Substitutions in an antibody Fv against a DUF2635 domain-containing protein from Vibrio

The surface that the binder covers on this Vibrio DUF2635 domain-containing protein is a short helix, rich in basic and hydrophobic residues, together with the segments flanking it and a nearby proline-containing loop. All structures and effects described here are computed predictions, plausible but untested by experiment.

Target sequence: MNKAKTANAPKTELILAPNKGLLVRHPDGKPLSKEGEKVKRTAYWVRRLKDKSVIELEKLPEKKAVEAKTPTEDAKA

Starting Fv: VH: EVKLEESGGGLVQPGGSMKLSCAASGFAMSILNFDWVRQSPEKGLEWVAEIKDMMNSFATNYAESVKGRFTISRDDSRSVVYLQMNNLKPEDTGIYYCTGADSMYWGQGTTLTVSS VL: DIVLTQSPASLAVSLGQRATISCRASESVELLNVDLMNWFQQKAGQPPKFLIYAASSLHSGVPARFSGSGSGTDFSLIIHPVEEDDTAVYFCQQVVKTPFTFGGGTKLEIK

The predicted pose of the binder on its target:
Amino acid sequence: MNKAKTANAPKTELILAPNKGLLVRHPDGKPLSKEGEKVKRTAYWVRRLKDKSVIELEKLPEKKAVEAKTPTEDAKA
Amino acid sequence: EVKLEESGGGLVQPGGSMKLSCAASGFAMSILNFDWVRQSPEKGLEWVAEIKDMMNSFATNYAESVKGRFTISRDDSRSVVYLQMNNLKPEDTGIYYCTGADSMYWGQGTTLTVSS
Amino acid sequence: DIVLTQSPASLAVSLGQRATISCRASESVELLNVDLMNWFQQKAGQPPKFLIYAASSLHSGVPARFSGSGSGTDFSLIIHPVEEDDTAVYFCQQVVKTPFTFGGGTKLEIK
């Protein structure tokens, strides 16, 4: 019930990240976030999926504001 | 902001040639496909040609009615898309639009008239 | 080639009422579970204006009284409530495969 609707239903947005090693940009030239970014389901982005310039993510990676600056990365790296 | 601006239209005799230009300011050219679309009262809106992005090796496609006569090209270093039109026919008369990103962006158009 | 058939060719709608414009495709316009159907508005002397993409998604800045629906081969543009400013010709376009064909257009008048 919920899985079929959620998994296969048309969406207004896609969550996309560049495929490994590729520089991918919005039509206006801004870079697509390497961690992933919500974008609109335009033909531009659907074609980037078809040609494998981007990959679709199930959800945005969890970005904890605190974890982005954890002492572990600063102190131990 | 992004902008498309066509130029090069005018009056030409049947059998003649014309080259249209499309200045594409504000775009990161190499990642975008561009198209030419024309419009006439008789035929409405008609897709003419496509040139793909760098990842797709700038591959081109043409409407059957223009194959062998028209050539779409691009010069990304100058941010321009071109349409070379040879052996023009009266039925090629119309307003020619440059479009980008799967018709999301349109220029104002340039008018081609093919008439004796 | 994917043929797009719009109906009606023209319609007159009273101010504040609903306008419904149909576009039927000769084959599916779906790519990767997305219907690649665009809708445009064209006013006299102007280039087409991008309204709707992916059959039902509004382009930025387009009023909410415009909506798109449909899937597969049958699509509609709905304008409700219709306003004076909506007098124009409306076109559908598929962008799933070349040639990227257009519908023949529907002229909307406010009566």

Binder residues carry the prefix H: (heavy chain) or L: (light chain), and target residues have none. Numbering is sequential along each chain and follows no antibody scheme. At the start, the light chain lies against K40 to T42 and the helix residues A43, V46, L49 and K50. The heavy chain covers R25, P27 and Y44 and forms salt bridges from H:D53 to R48 and from H:D102 to R47. Each step is compared with the parent, the best design so far.

The first step, L:L36K, replaces a CDR-L1 leucine that rests on A43 and V46. The variant ranks worse and is discarded. The model cannot place it reliably, so its contacts are unknown, but a charged amine is probably ill suited to a nonpolar patch on an already basic helix.

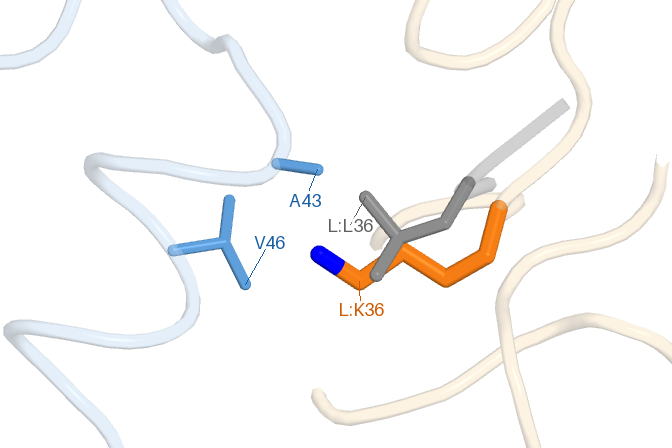
L:L36K laid onto the parent's pose, with the old side chain in gray, the new one in orange and target residues A43 and V46 in blue. Dashes in these pictures mark polar contacts in a single prediction; the text follows the consensus of the predictions, so the two can differ.

In CDR-L2, L:A54D puts an acid in place of an alanine that lies against R41. The predicted effect is negative, and the alanine stays. Again no dependable pose emerges. Although aspartate could in principle pair with arginine, this site may lack the room or the access to water that a carboxylate needs.

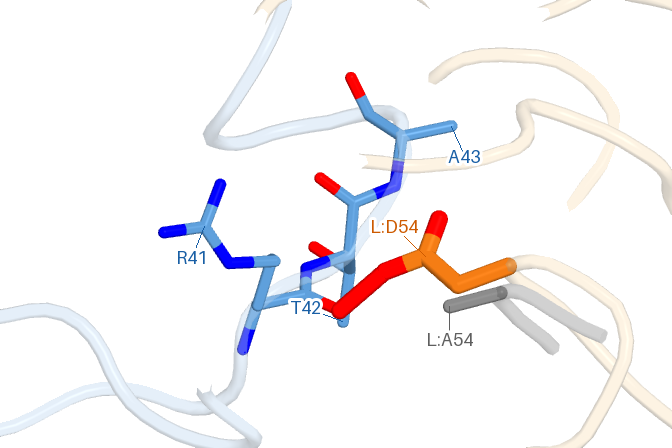
L:A54D with target residues R41, T42 and A43.

H:I31V shortens a CDR-H1 side chain that contacts R25. This variant ranks better and becomes the parent. The valine keeps R25 and also meets P27, which suggests that removing one carbon lets CDR-H1 settle closer to the target loop.

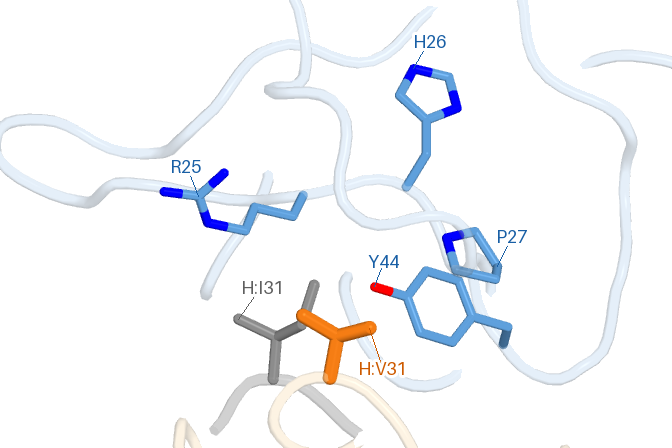
H:I31V with target residues R25, H26, P27 and Y44.

The next substitution, L:V34T, concerns a valine that sits against R41 and V46 in the parent. It is predicted to strengthen binding and is kept. Threonine retains both contacts and adds a hydrogen bond to R41. Having nearly the shape of valine, it probably supplies a polar partner without disturbing the fit.

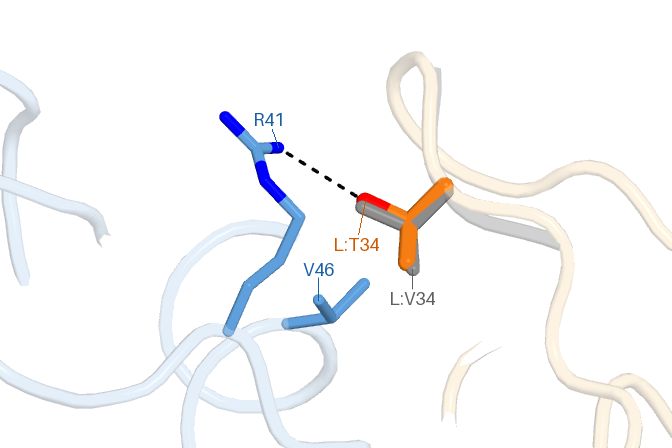
L:V34T with target residues R41 and V46.

H:V31I then restores the original isoleucine, at a point where the valine touches R25, P27 and Y44 and makes a backbone hydrogen bond to R48. The result is a predicted loss, so valine remains. Isoleucine holds R25 and P27 but gives up Y44 and R48, and a backbone hydrogen bond between H:A28 and P27 also disappears. Both directions of the exchange thus favor the smaller residue, apparently because it seats the loop better.

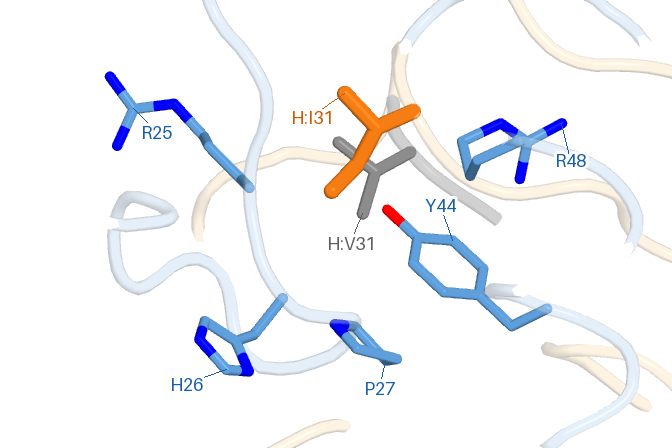
H:V31I with target residues R25, H26, P27, Y44 and R48.

In CDR-H3, H:A101D changes an alanine with no lasting contact to the target. The predicted effect is positive, and the aspartate is carried forward. It only grazes P27 and Y44, while the hydrogen bonds from H:A28 to P27 and from H:N56 to D51 are lost. These contacts do not explain the gain.

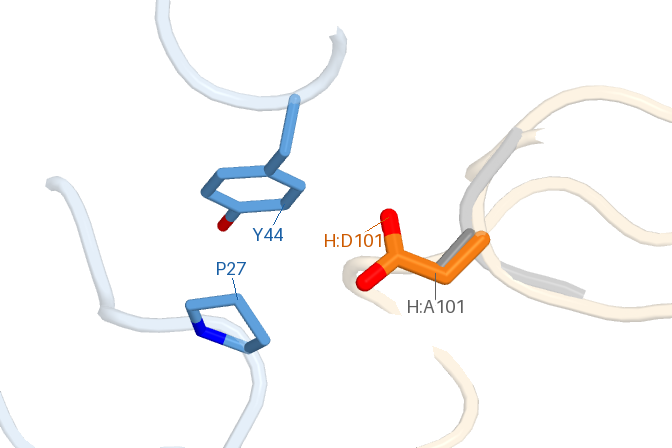
H:A101D with target residues P27 and Y44.

L:L32S replaces a leucine lying across V46, L49 and K50 with a small polar residue. The ranking is essentially unchanged, and the parent stands. Serine merely brushes those residues and R41, but L:L36 gains contact with V46 and H:V31 regains its backbone bond to R48. Small adjustments elsewhere may make up for the missing leucine.

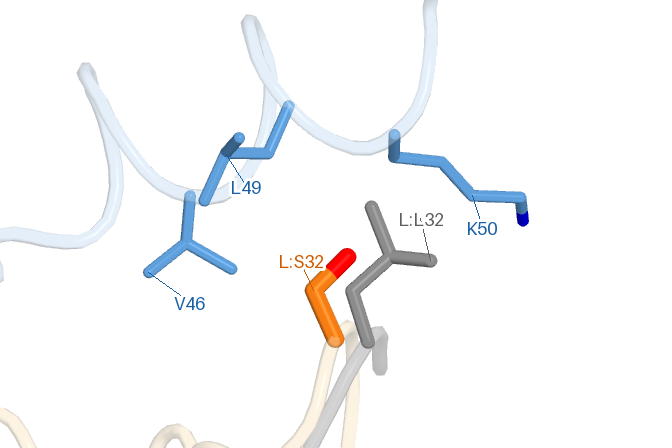
L:L32S with target residues V46, L49 and K50.

H:D101L exchanges the aspartate, with its faint contacts to P27 and Y44, for a hydrophobic residue of similar size. The predicted effect is neutral, so aspartate is retained. Leucine rests on P27, Y44 and K76, and hydrogen bonds form from H:A28 to P27 and from H:D102 to the Y44 backbone. The extra contacts bring no advantage, yet the tie suggests that this position does not require a charge.

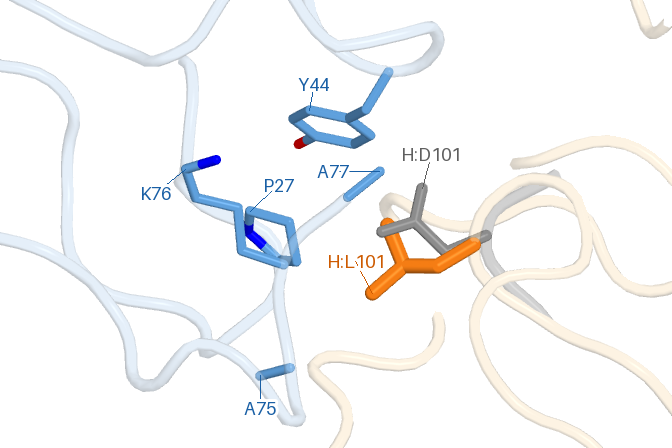
H:D101L, with the parent laid onto the new pose, beside target residues P27, Y44, A75, K76 and A77.

The following step combines H:N56H/L:N33G/L:V95I. In the parent, H:N56 lightly touches R48 and D51, L:N33 grazes R41, and L:V95 makes a backbone hydrogen bond to R47. Together they are predicted to boost binding, and all three enter the parent. The histidine lies against D51, as H:M55 now also does, the glycine has no persistent contact, and the isoleucine preserves the bond to R47. L:L32 loses contact with V46. Fuller coverage of D51 may contribute, but no single substitution can be credited.

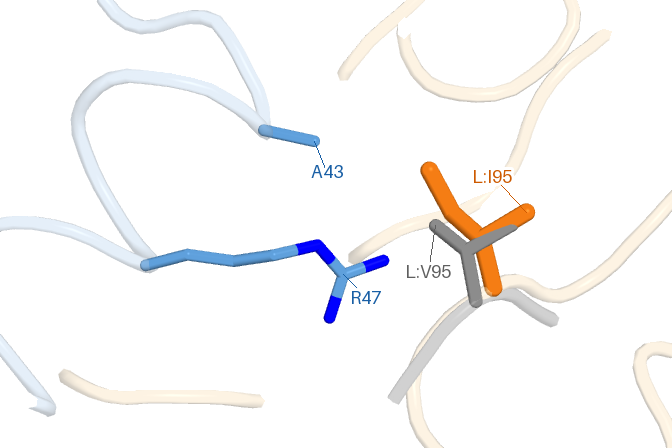
L:V95I with target residues A43 and R47.

L:L31Y introduces an aromatic ring where leucine contacts V46 and K50. The variant ranks far worse and is dropped. No trustworthy pose is obtained, so the cause is uncertain, but the longer, rigid tyrosine may not fit where leucine meets the helix.

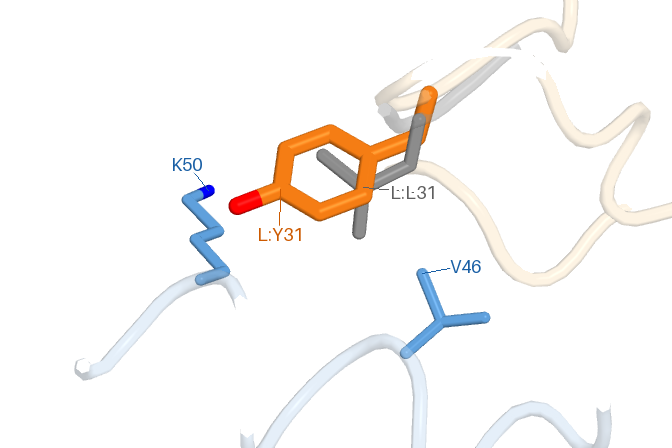
L:L31Y laid onto the parent's pose, with target residues V46 and K50.

H:M55R/H:D101I/H:D102I alters a methionine on D51 and S53, the aspartate skimming P27 and Y44, and the aspartate that touches A43 and pairs with R47. This set is predicted to diminish binding and is not adopted. The arginine gains a salt bridge to D51 and a hydrogen bond to its backbone while keeping S53. However, H:I101 makes no stable contact, H:I102 touches A43 and R47 without a salt bridge, and H:V31 loses P27 and Y44. Losing the charge pair with R47 is a plausible cause, although the combination does not isolate it.

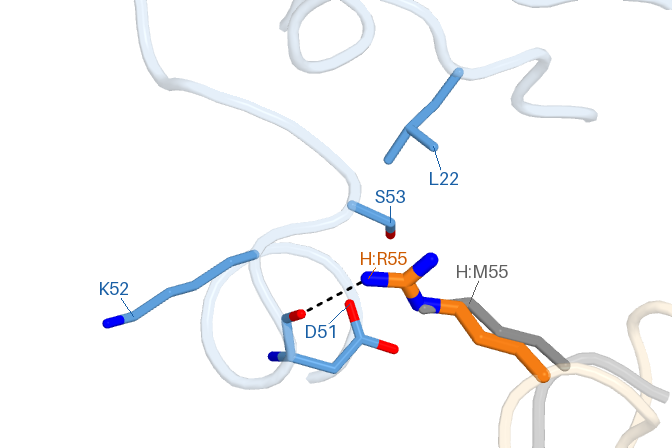
H:M55R with target residues L22, D51, K52 and S53.

H:M55K changes only the methionine on D51 and S53. It ranks about level with the parent, which is retained. Lysine touches D51 without forming a salt bridge and lets go of S53, so its charge seems to add little here.

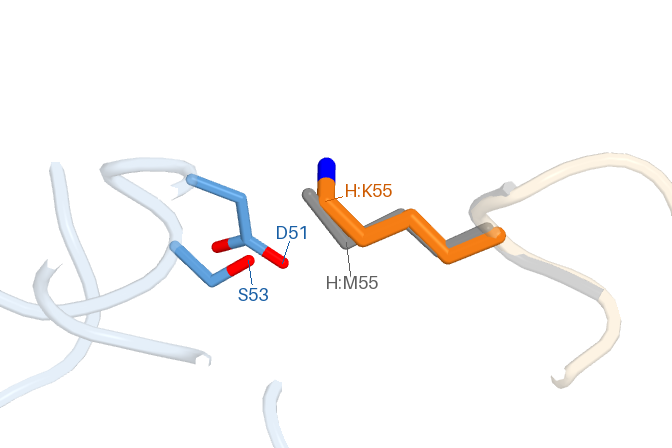
H:M55K with target residues D51 and S53.

The same substitution recurs in H:M55K/H:H56R/L:I95W, which also replaces the histidine on D51 and the isoleucine whose backbone bonds to R47. A predicted loss follows, and the parent is unchanged. The lysine now bonds to the backbone of L23, and the arginine pairs with D51 but comes close to the like charge of R48. The tryptophan only skims A43 and R47 and lacks the backbone bond. H:V31 loses Y44, while H:D102 gains a bond to that residue's backbone. Since lysine alone is neutral, repulsion from R48 and the bulk of tryptophan are the likelier causes, though they cannot be separated.

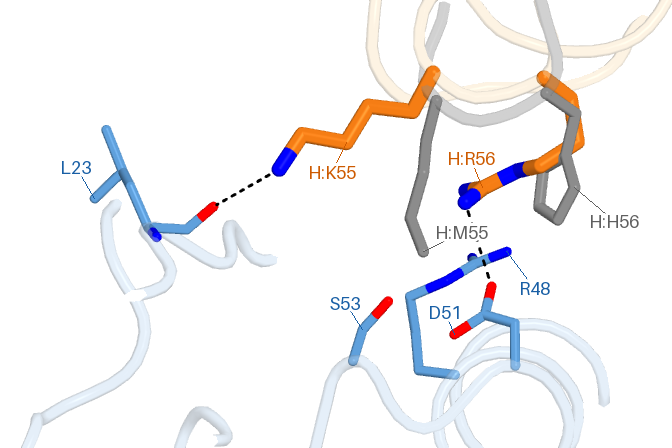
H:H56R and H:M55K with target residues L23, R48, D51 and S53.

H:M55A trims the methionine on D51 and S53 to a methyl group. There is no appreciable predicted change, and methionine stays. Alanine has no sustained contact with the target, which implies that the methionine contributes little.

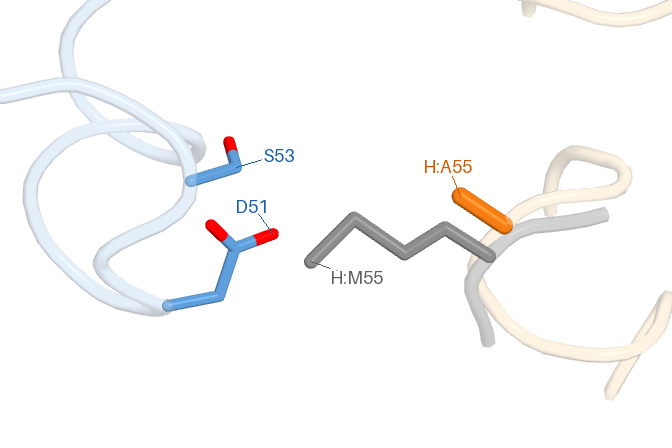
H:M55A with target residues D51 and S53.

H:H56Y offers a larger ring in place of the histidine against D51. The two designs rank alike, and histidine is kept. Tyrosine maintains the contact and adds a hydrogen bond to D51, perhaps to little effect because it competes with water.

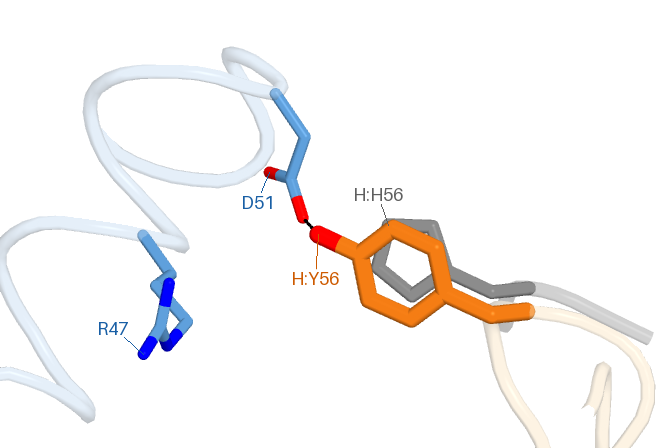
H:H56Y with target residues R47 and D51.

The best design overall therefore carries H:I31V/H:N56H/H:A101D/L:N33G/L:V34T/L:V95I. It ranks far better than the starting Fv, and its interface is modelled with confidence.

Final Fv: VH: EVKLEESGGGLVQPGGSMKLSCAASGFAMSVLNFDWVRQSPEKGLEWVAEIKDMMHSFATNYAESVKGRFTISRDDSRSVVYLQMNNLKPEDTGIYYCTGDDSMYWGQGTTLTVSS VL: DIVLTQSPASLAVSLGQRATISCRASESVELLGTDLMNWFQQKAGQPPKFLIYAASSLHSGVPARFSGSGSGTDFSLIIHPVEEDDTAVYFCQQIVKTPFTFGGGTKLEIK

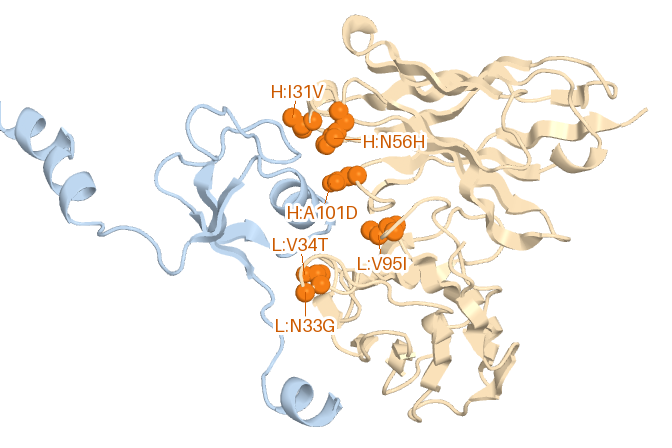
The whole final complex, with the target in pale blue, the binder in pale orange and the side chains that differ from the start as orange spheres.

The predictions favor a binder that meets the nonpolar face of the helix with moderately sized aliphatic residues: leucine at L:31 against V46 and K50, and at L:36 against A43. Beside them, they favor threonine at L:34, bonded to R41, and alanine at L:54. The patch formed by R25, P27 and Y44 prefers valine to isoleucine at H:31, with H:L32 alongside. The best design also keeps H:D53 paired with R48, H:D102 paired with R47 and the L:95 backbone bonded to R47, although none of these is tested alone.

Other positions are more permissive, with aspartate or leucine serving at H:101, histidine or tyrosine at H:56, leucine or serine at L:32, and methionine, lysine or alanine at H:55. The predictions argue most strongly against tyrosine at L:31, and also against lysine at L:36 and aspartate at L:54. More tentatively, they disfavor removing the acid at H:102, placing arginine near R48 and putting tryptophan at L:95. Both variants that gain a salt bridge to D51 rank worse, so that bond does not appear to make up for disturbing the rest of the interface.